# Mutations in a minibinder designed against a hydrogenase maturation protease

Target, a hydrogenase maturation protease from a Hyphomicrobiaceae bacterium: MALTRPLVIGIGNPLAGDDAAGRLVARQLAARTVEFDVAEADGEATRLMSLLGGRKRVVIVDACRSGAPVGTVLKFEAHERPLPVDLSTLSSHGVGLAEAIEFARMLGGLPQHCTVYAIEGACFDLGQMVSQPVLASVDSLAALLREEFVVGLTPDAAC

Starting binder, 84 residues: NLKGFSLMDPDNFKEFQKILKKGDFKEFRKDFKKQIDKAEEKVKESDELSDKEKKYYLKILKRLKKQINSSDFKDIYEKLKKQQ

Here is the predicted structure of the unmutated complex.
């Protein structure tokens, strides 16, 4: 299939409070568009390695816990440099994600654009609801990504 | 900010793609192990990485080295080959 379409990967445990944030972004995007592909993952490295393969542009959304205000969205360009060590200690999925990214980089198959967004969460316990600030950031980020993929097609979309 | 540290030599990318397309898993695994060994030396010898960054990247490389001997690695290889 055509792998020029962006892929958005939402990472998290949907049953664990704000850890659902990445999955919620992915689900909002899946509901409304055909300009990109959407996948969900639990953060395990082998699944992520498989998803990265064959793509030019991938966006990954995860949650973190760094002490920043809840709902803060951090952005990292993994194609420019390895993910910072701080992300691996601040996200329960950070080591698996870093493993998948470096695997893809070593094979020369890391997408030309690989962006990681991390949404600061407050509560990550099983059975917790997603907090209001995180839901707001999920909505804002989904809207941002929707706009970027539709508007940002200009280099490859001669129209 | 231009911190352009990379674990991978670009010339090795073309070699990996060639081996992946050939469909020889044993050769693929051998080359991947060599790339991990090269990356480990690069991290250890770096003057640009902090001790914290070195520890982190060596941890990631150790996990990848462990992966090459797992049945999951062959499954990943087969999936990547199909996506070509």
């Amino acid at each position: 299939m055509a792998l020029t379409r962006p892929l958005v990967i939402g990472i998290g445990n949907p049953l664990a409070g704000d850890d659902a944030a990445g999955r919620l972004v992915a689900r909002q995007l899946a509901a409304r568009t055909v300009e990109f592909d959407v996948a969900e993952a639990d953060g395990e490295a082998t699944r992520l390695m498989s998803l990265l393969g064959g793509r030019k542009r991938v966006v990954i959304v995860d949650a973190c816990r760094s002490g920043a205000p809840v709902g803060t969205v951090l952005k990292f360009e993994a194609h420019e440099r390895p993910l910072p060590v701080d992300l691996s200690t601040l996200s329960s999925h950070g080591v698996g994600l870093a493993e998948a990214i470096e695997f893809a980089r070593m094979l020369g198959g890391l997408p030309q654009h690989c962006t990681v967004y991390a949404i600061e969460g407050a509560c990550f316990d099983l059975g917790q609801m997603v907090s209001q600030p995180v839901l707001a950031s999920v909505d804002s980020l989904a809207a941002l990504l929707r706009e970027e993929f539709v508007v940002g097609l200009t280099p490859d979309a001669a129209c | 900010n231009l911190k352009g540290f990379s674990l991978m030599d670009p010339d090795n990318f073309k070699e990996f793609q060639k081996i992946l397309k050939k469909g020889d898993f044993k050769e693929f695994r051998k080359d991947f192990k060599k790339q991990i060994d090269k990356a480990e030396e690069k991290v250890k010898e770096s003057d640009e990485l902090s001790d914290k960054e070195k520890k982190y990247y060596l941890k990631i490389l150790k996990r990848l080295k462990k992966q090459i001997n797992s049945s999951d690695f062959k499954d990943i290889y087969e999936k990547l080959k199909k996506q070509q």

The site centred on a helical stretch of the target, where hydrophobic F103, M106 and L107 lay beside acidic E99 and E102. It extended to target T46, M49 and S50, and to P82, V85, D86 and S88. The binder met it with four helices and an N-terminal loop. All structures and outcomes here were predicted by computation, and none was tested experimentally. Each step mutated the working design, the best binder up to that point, and was compared with it.

## Y57D

With Y57D in helix 3, predicted affinity fell sharply. The tyrosine had rested against target P82, whereas the variant could not be placed reliably on the target. Exchanging a large ring for a short, charged side chain may have disturbed packing around the helix. Y57 was retained.

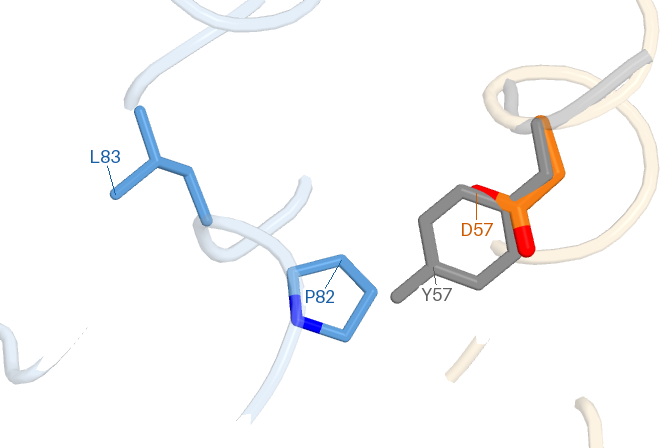
Y57D near target P82 and L83, with the old side chain gray, the new one orange and target residues blue. Here and below, any dashes link polar atoms that lie close in one sampled model; only those that persist from model to model count as bonds in the text.

## K3E

Benchmarked against the working design, K3E ranked about equally for predicted binding and was not adopted. The loop lysine had grazed target E80 and R81, and the glutamate only brushed R81, probably too loosely for charge to matter.

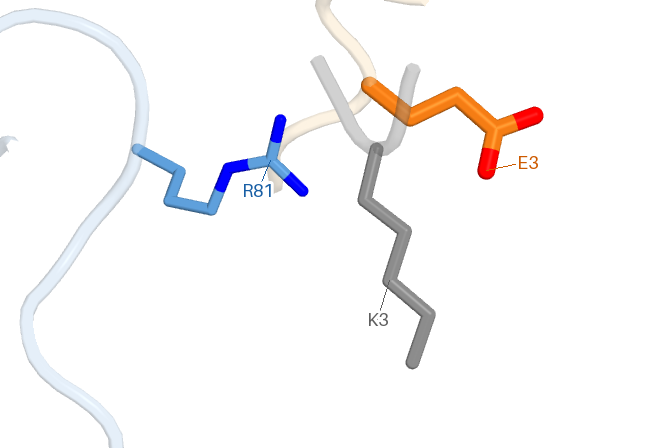
K3E beside target R81.

## Q83H

For Q83H, in helix 4, predicted binding held. A hydrogen bond to the backbone of target S50 gave way to one with the backbone of target M1, apparently an even exchange. Q83 stayed.

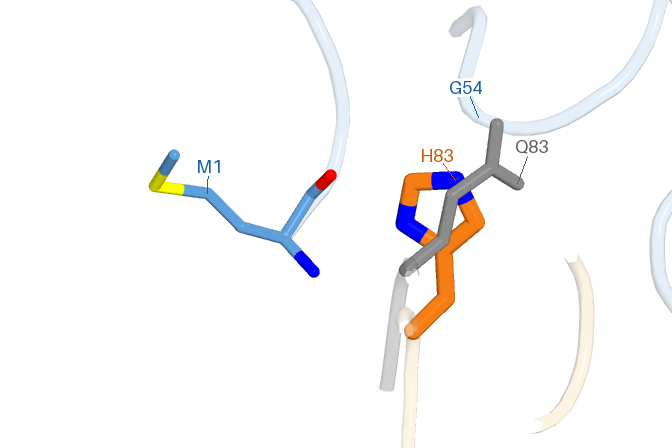
Q83H near target M1 and G54, with the old binder overlaid on the new pose.

## L2I

The L2I variant roughly kept the predicted binding strength of the working design and was set aside. The loop leucine had only skimmed target R81, and isoleucine found no stable partner. Binder L80 also left target F103, at no evident cost.

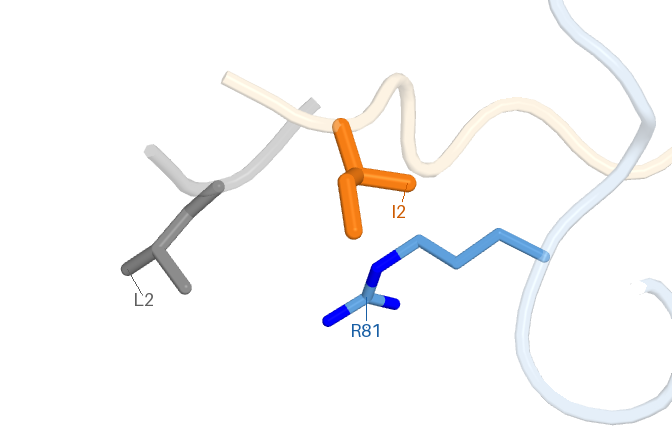
L2I near target R81, with the old binder overlaid on the new pose.

## I36V

The mutation I36V, in helix 2, brought essentially no change in predicted binding. The smaller valine still lay against target M106, suggesting that either branched hydrophobic residue sufficed, although binder F32 lost touch with that methionine. I36 remained.

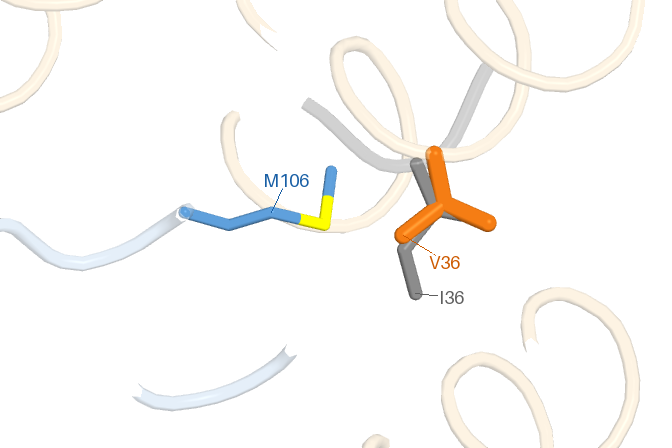
I36V beside target M106.

## Q83R

As a result of Q83R, computed affinity hardly moved. Arginine leaned on target G54 instead of hydrogen-bonding to the target S50 backbone. Binder L80 shifted from target F103 to L107, while binder Y57 and I60 lost target P82 and E102, respectively. Position 83 thus seemed tolerant, and the glutamine was kept.

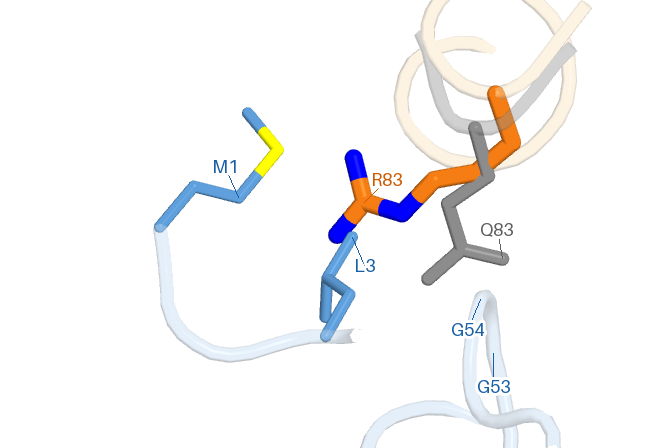
Q83R near target M1, L3, G53 and G54, with the old binder overlaid on the new pose.

## Q67N/I76L

When the binder carried Q67N/I76L, predicted affinity fell, and the pair was discarded. Q67 in helix 3 had lightly touched target T46 and E99, while I76 in helix 4 had nestled against target T46, M49 and F103. The variant had no dependable pose. Leucine's different branching may have fitted that patch poorly, but the shorter asparagine could also have been responsible.

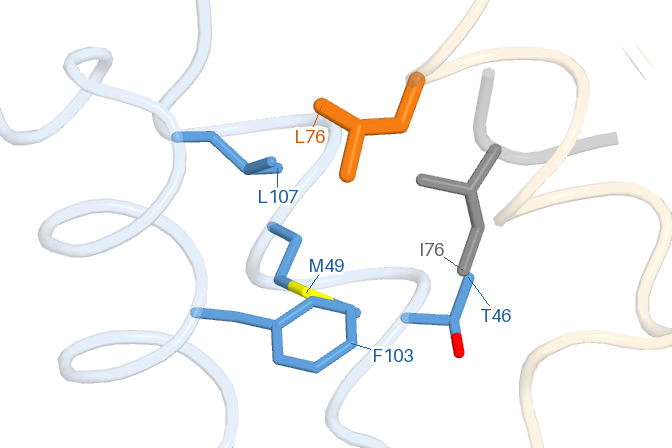
I76L among target T46, M49, F103 and L107.

## L2M/F16L

L2M/F16L ranked above the working design for predicted binding and replaced it. M2 made no lasting contact, and L16 in helix 1 kept target L107 but gave up M106. Binder F13 took up target M106, L80 reached target L107, and Q83 met target G54. The smaller leucine may have let its neighbours settle closer, although neither mutation was tested alone.

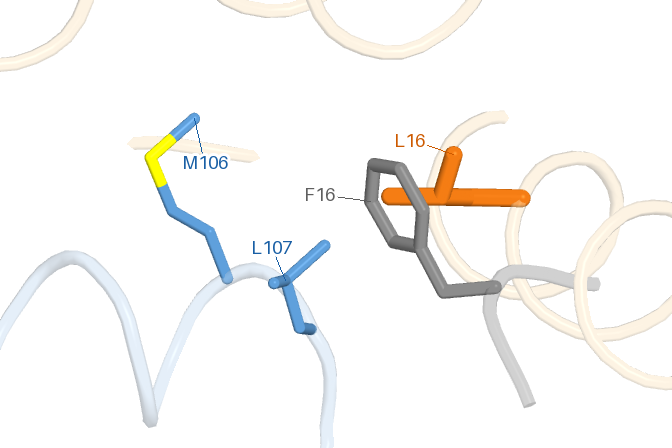
F16L beside target M106 and L107.

## K52E/Y56H

For K52E/Y56H, both in helix 3, predicted binding worsened. E52 still touched target V85 but lost the lysine's salt bridge to target D86. H56 preserved packing on target V85 and S88 and added a hydrogen bond to S88. Placing an acid near D86 was a plausible cause, though the smaller ring may have contributed. Neither mutation was kept.

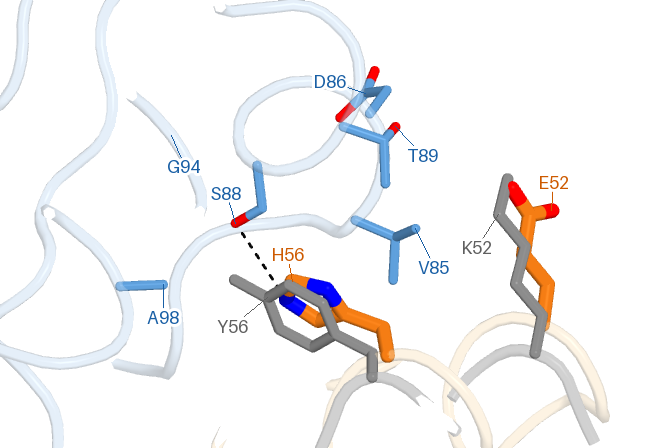
K52E/Y56H with target V85, D86, S88, T89, G94 and A98.

## K3D/F28I

The K3D/F28I variant lost predicted binding strength against the working design and was dropped. D3 lacked even the lysine's faint contacts with target E80 and R81, and I28 in helix 2 no longer reached target L107. Binder F13 lost target G108, while I60 gained target V95. Since position 3 had already tolerated an acid, removal of the F28 ring was the likelier, though unproven, cause.

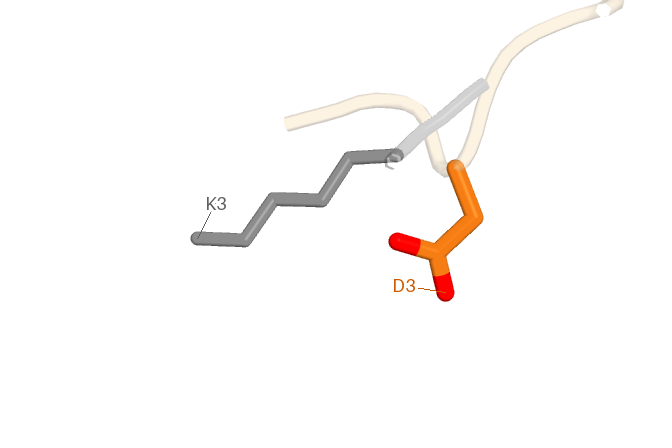
K3D, with the old binder overlaid on the new pose and no target residue close enough to draw.

## Q17L/A39M

The mutations Q17L/A39M led to a steep decline in predicted binding and were rejected. Q17 in helix 1 had hydrogen-bonded to the backbone of target L107, which a leucine side chain cannot do. A39 in helix 2 had lain just within reach of target M106, where methionine might have caused crowding. With no reliable pose, these explanations remained conjecture.

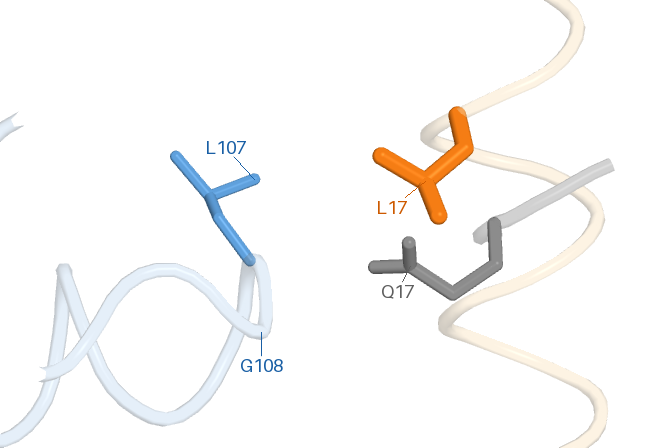
Q17L near target L107 and G108.

## F28V/F32H

As a result of F28V/F32H, computed affinity decreased greatly, and both phenylalanines were retained. Between them, these helix 2 rings had covered target F103, M106 and L107. The variant yielded no convincing pose. A small valine and a polar histidine probably made a poor cover for so hydrophobic a surface.

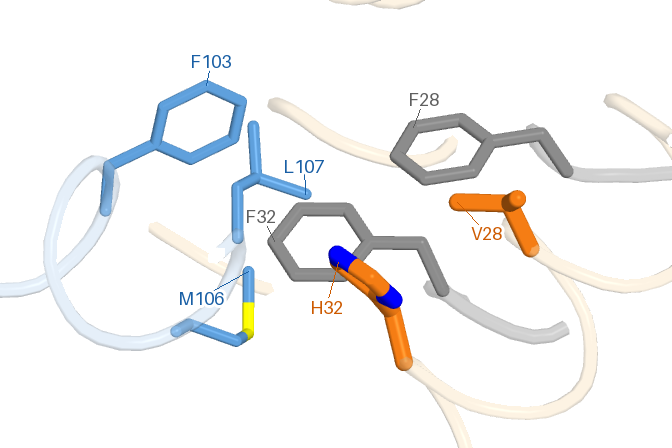
F28V/F32H facing target F103, M106 and L107.

## Q67T

With Q67T, predicted affinity rose markedly, and this variant became the working design. The glutamine had by now been hydrogen-bonding to target T46. Threonine instead packed against target M49 and hydrogen-bonded to target E99. Its methyl and hydroxyl groups plausibly suited this boundary between nonpolar and acidic surface. Further away, binder M8, P10 and Q17 gained contacts with target E102, R105 and the M106 backbone, respectively, while binder F13, F32 and D72 lost target G108, L107 and T46.

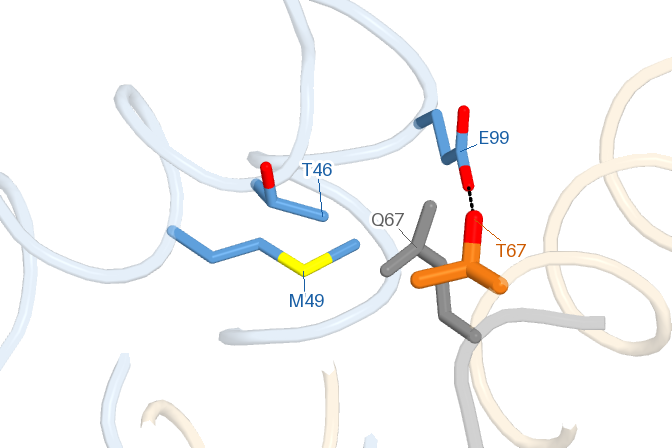
Q67T among target T46, M49 and E99.

## F32M

Benchmarked against the working design, F32M ranked lower for predicted binding, so F32 stayed. Methionine touched target F103 and M106 just as phenylalanine had, so its partners did not explain the loss. A rigid ring may have filled the space better than a flexible chain. The recently gained contacts of binder M8, P10 and Q17 also disappeared, with Q17 returning to the target L107 backbone.

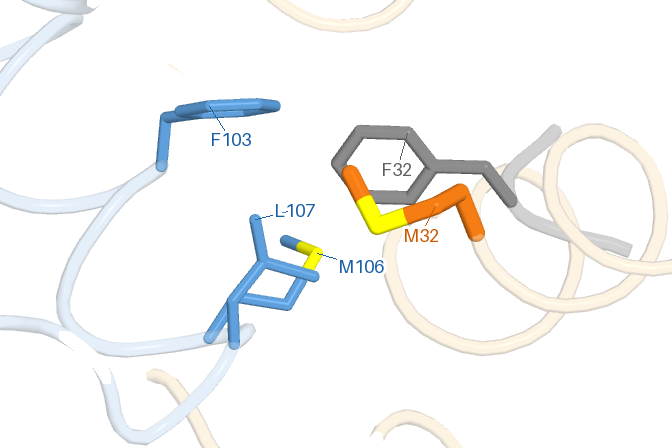
F32M beside target F103, M106 and L107.

## K3E/K59N

For K3E/K59N, predicted binding improved, and both mutations were carried forward. K3 had lacked a stable partner, whereas E3 packed against target R81, formed a salt bridge with it, and made a backbone-to-backbone hydrogen bond with target E80. Binder M2 joined it on target E80, R81 and R105. In helix 3, N59 only grazed target V95, where the lysine had packed. Anchoring of the loop may have helped, but K3E alone had been neutral in an earlier background, so the credit could not be assigned.

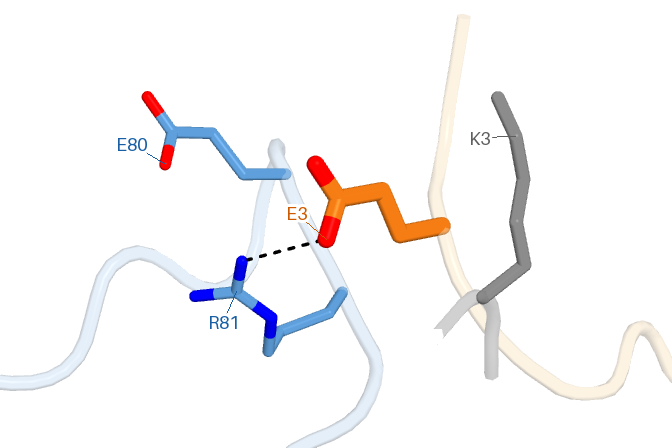
K3E beside target E80 and R81.

## R63K

The R63K variant lost predicted binding strength against the working design and was not kept. Lysine in helix 3 still lay against target V95 and E99 but lacked the salt bridge to E99, suggesting that arginine's reach and broad guanidinium group mattered beyond charge. The N-terminal loop also loosened, with binder M2 and E3 both releasing target E80.

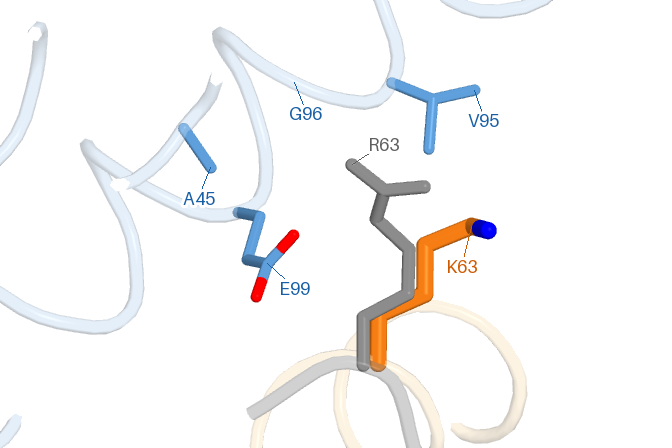
R63K among target A45, V95, G96 and E99.

## F13Q

The mutation F13Q, in helix 1, brought an improvement in predicted binding and was adopted. Glutamine preserved the ring's packing on target M106, L107 and G108 and added hydrogen bonds to the backbone of target R105 and M106. Carbonyls are often exposed where a helix ends, so the amide probably satisfied groups that phenylalanine could only cover. Binder Y56 also gained a hydrogen bond to the target L83 backbone, and M2 moved to target V85.

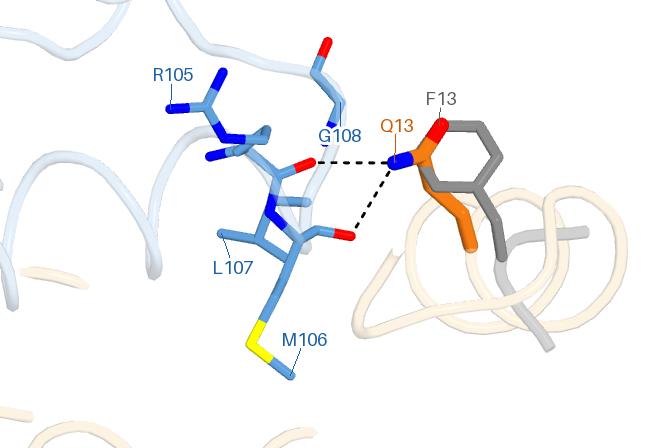
F13Q beside target R105, M106, L107 and G108.

## K79F

As a result of K79F, in helix 4, computed affinity stayed about level, and K79 was retained. The lysine had hydrogen-bonded to the side chain and backbone of target S50, whereas phenylalanine packed on target S50 and G53. Binder Q83 lost its backbone hydrogen bonds to target G53 and G54. The new packing may have offset the lost polar contacts.

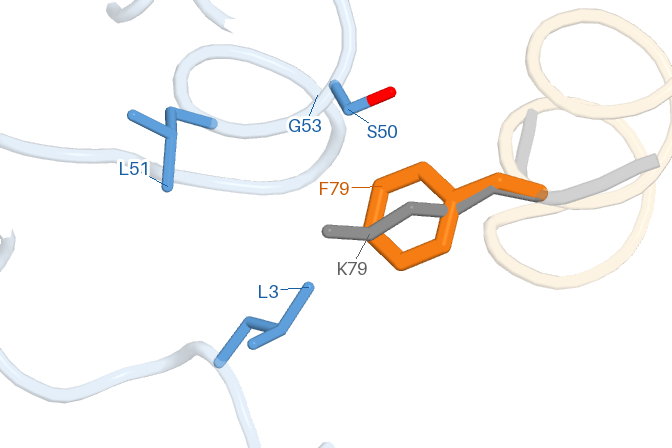
K79F among target L3, S50, L51 and G53.

## The final design and what the target favors

The best design carried L2M/K3E/F13Q/F16L/K59N/Q67T. It had a confidently modelled interface and was predicted to bind far better than the starting binder.

Final binder: NMEGFSLMDPDNQKELQKILKKGDFKEFRKDFKKQIDKAEEKVKESDELSDKEKKYYLNILKRLKKTINSSDFKDIYEKLKKQQ

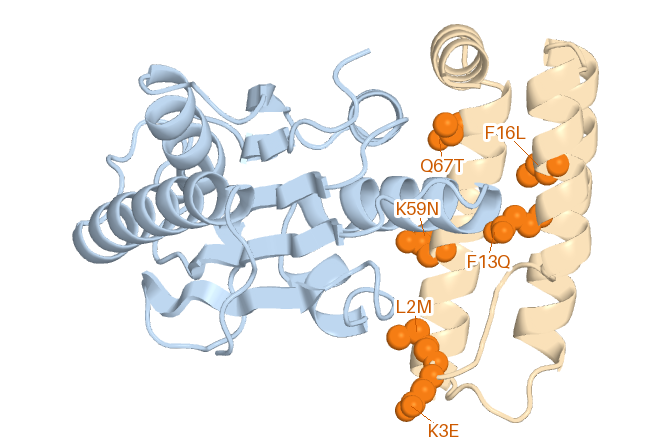
The final complex, with the target pale blue, the binder pale orange and side chains that differ from the start as orange spheres.

The predictions favored a hydrophobic cover over target F103, M106 and L107, with phenylalanine at binder position 32 and probably at 28, supported by L16, L61, L64, F73, I76 and L80. At the end of that target helix, they favored glutamine at binder position 13, and probably 17, to hydrogen-bond with the backbone. Target E99 was best served by binder R63 and T67, the threonine also packing on target M49. Target D86, V85 and S88 were matched by binder K52 and Y56.

The predictions argued against aspartate at binder position 57, lysine at 63, and flexible or polar replacements for F32. Paired mutations also cast suspicion on an acid at 52, a smaller residue at 28, leucine at 17 or 76, and added bulk at 39. Binder positions 2, 3, 36, 79 and 83 tolerated the single mutations tried, so the predictions favored attention to the hydrophobic patch and its polar rim first.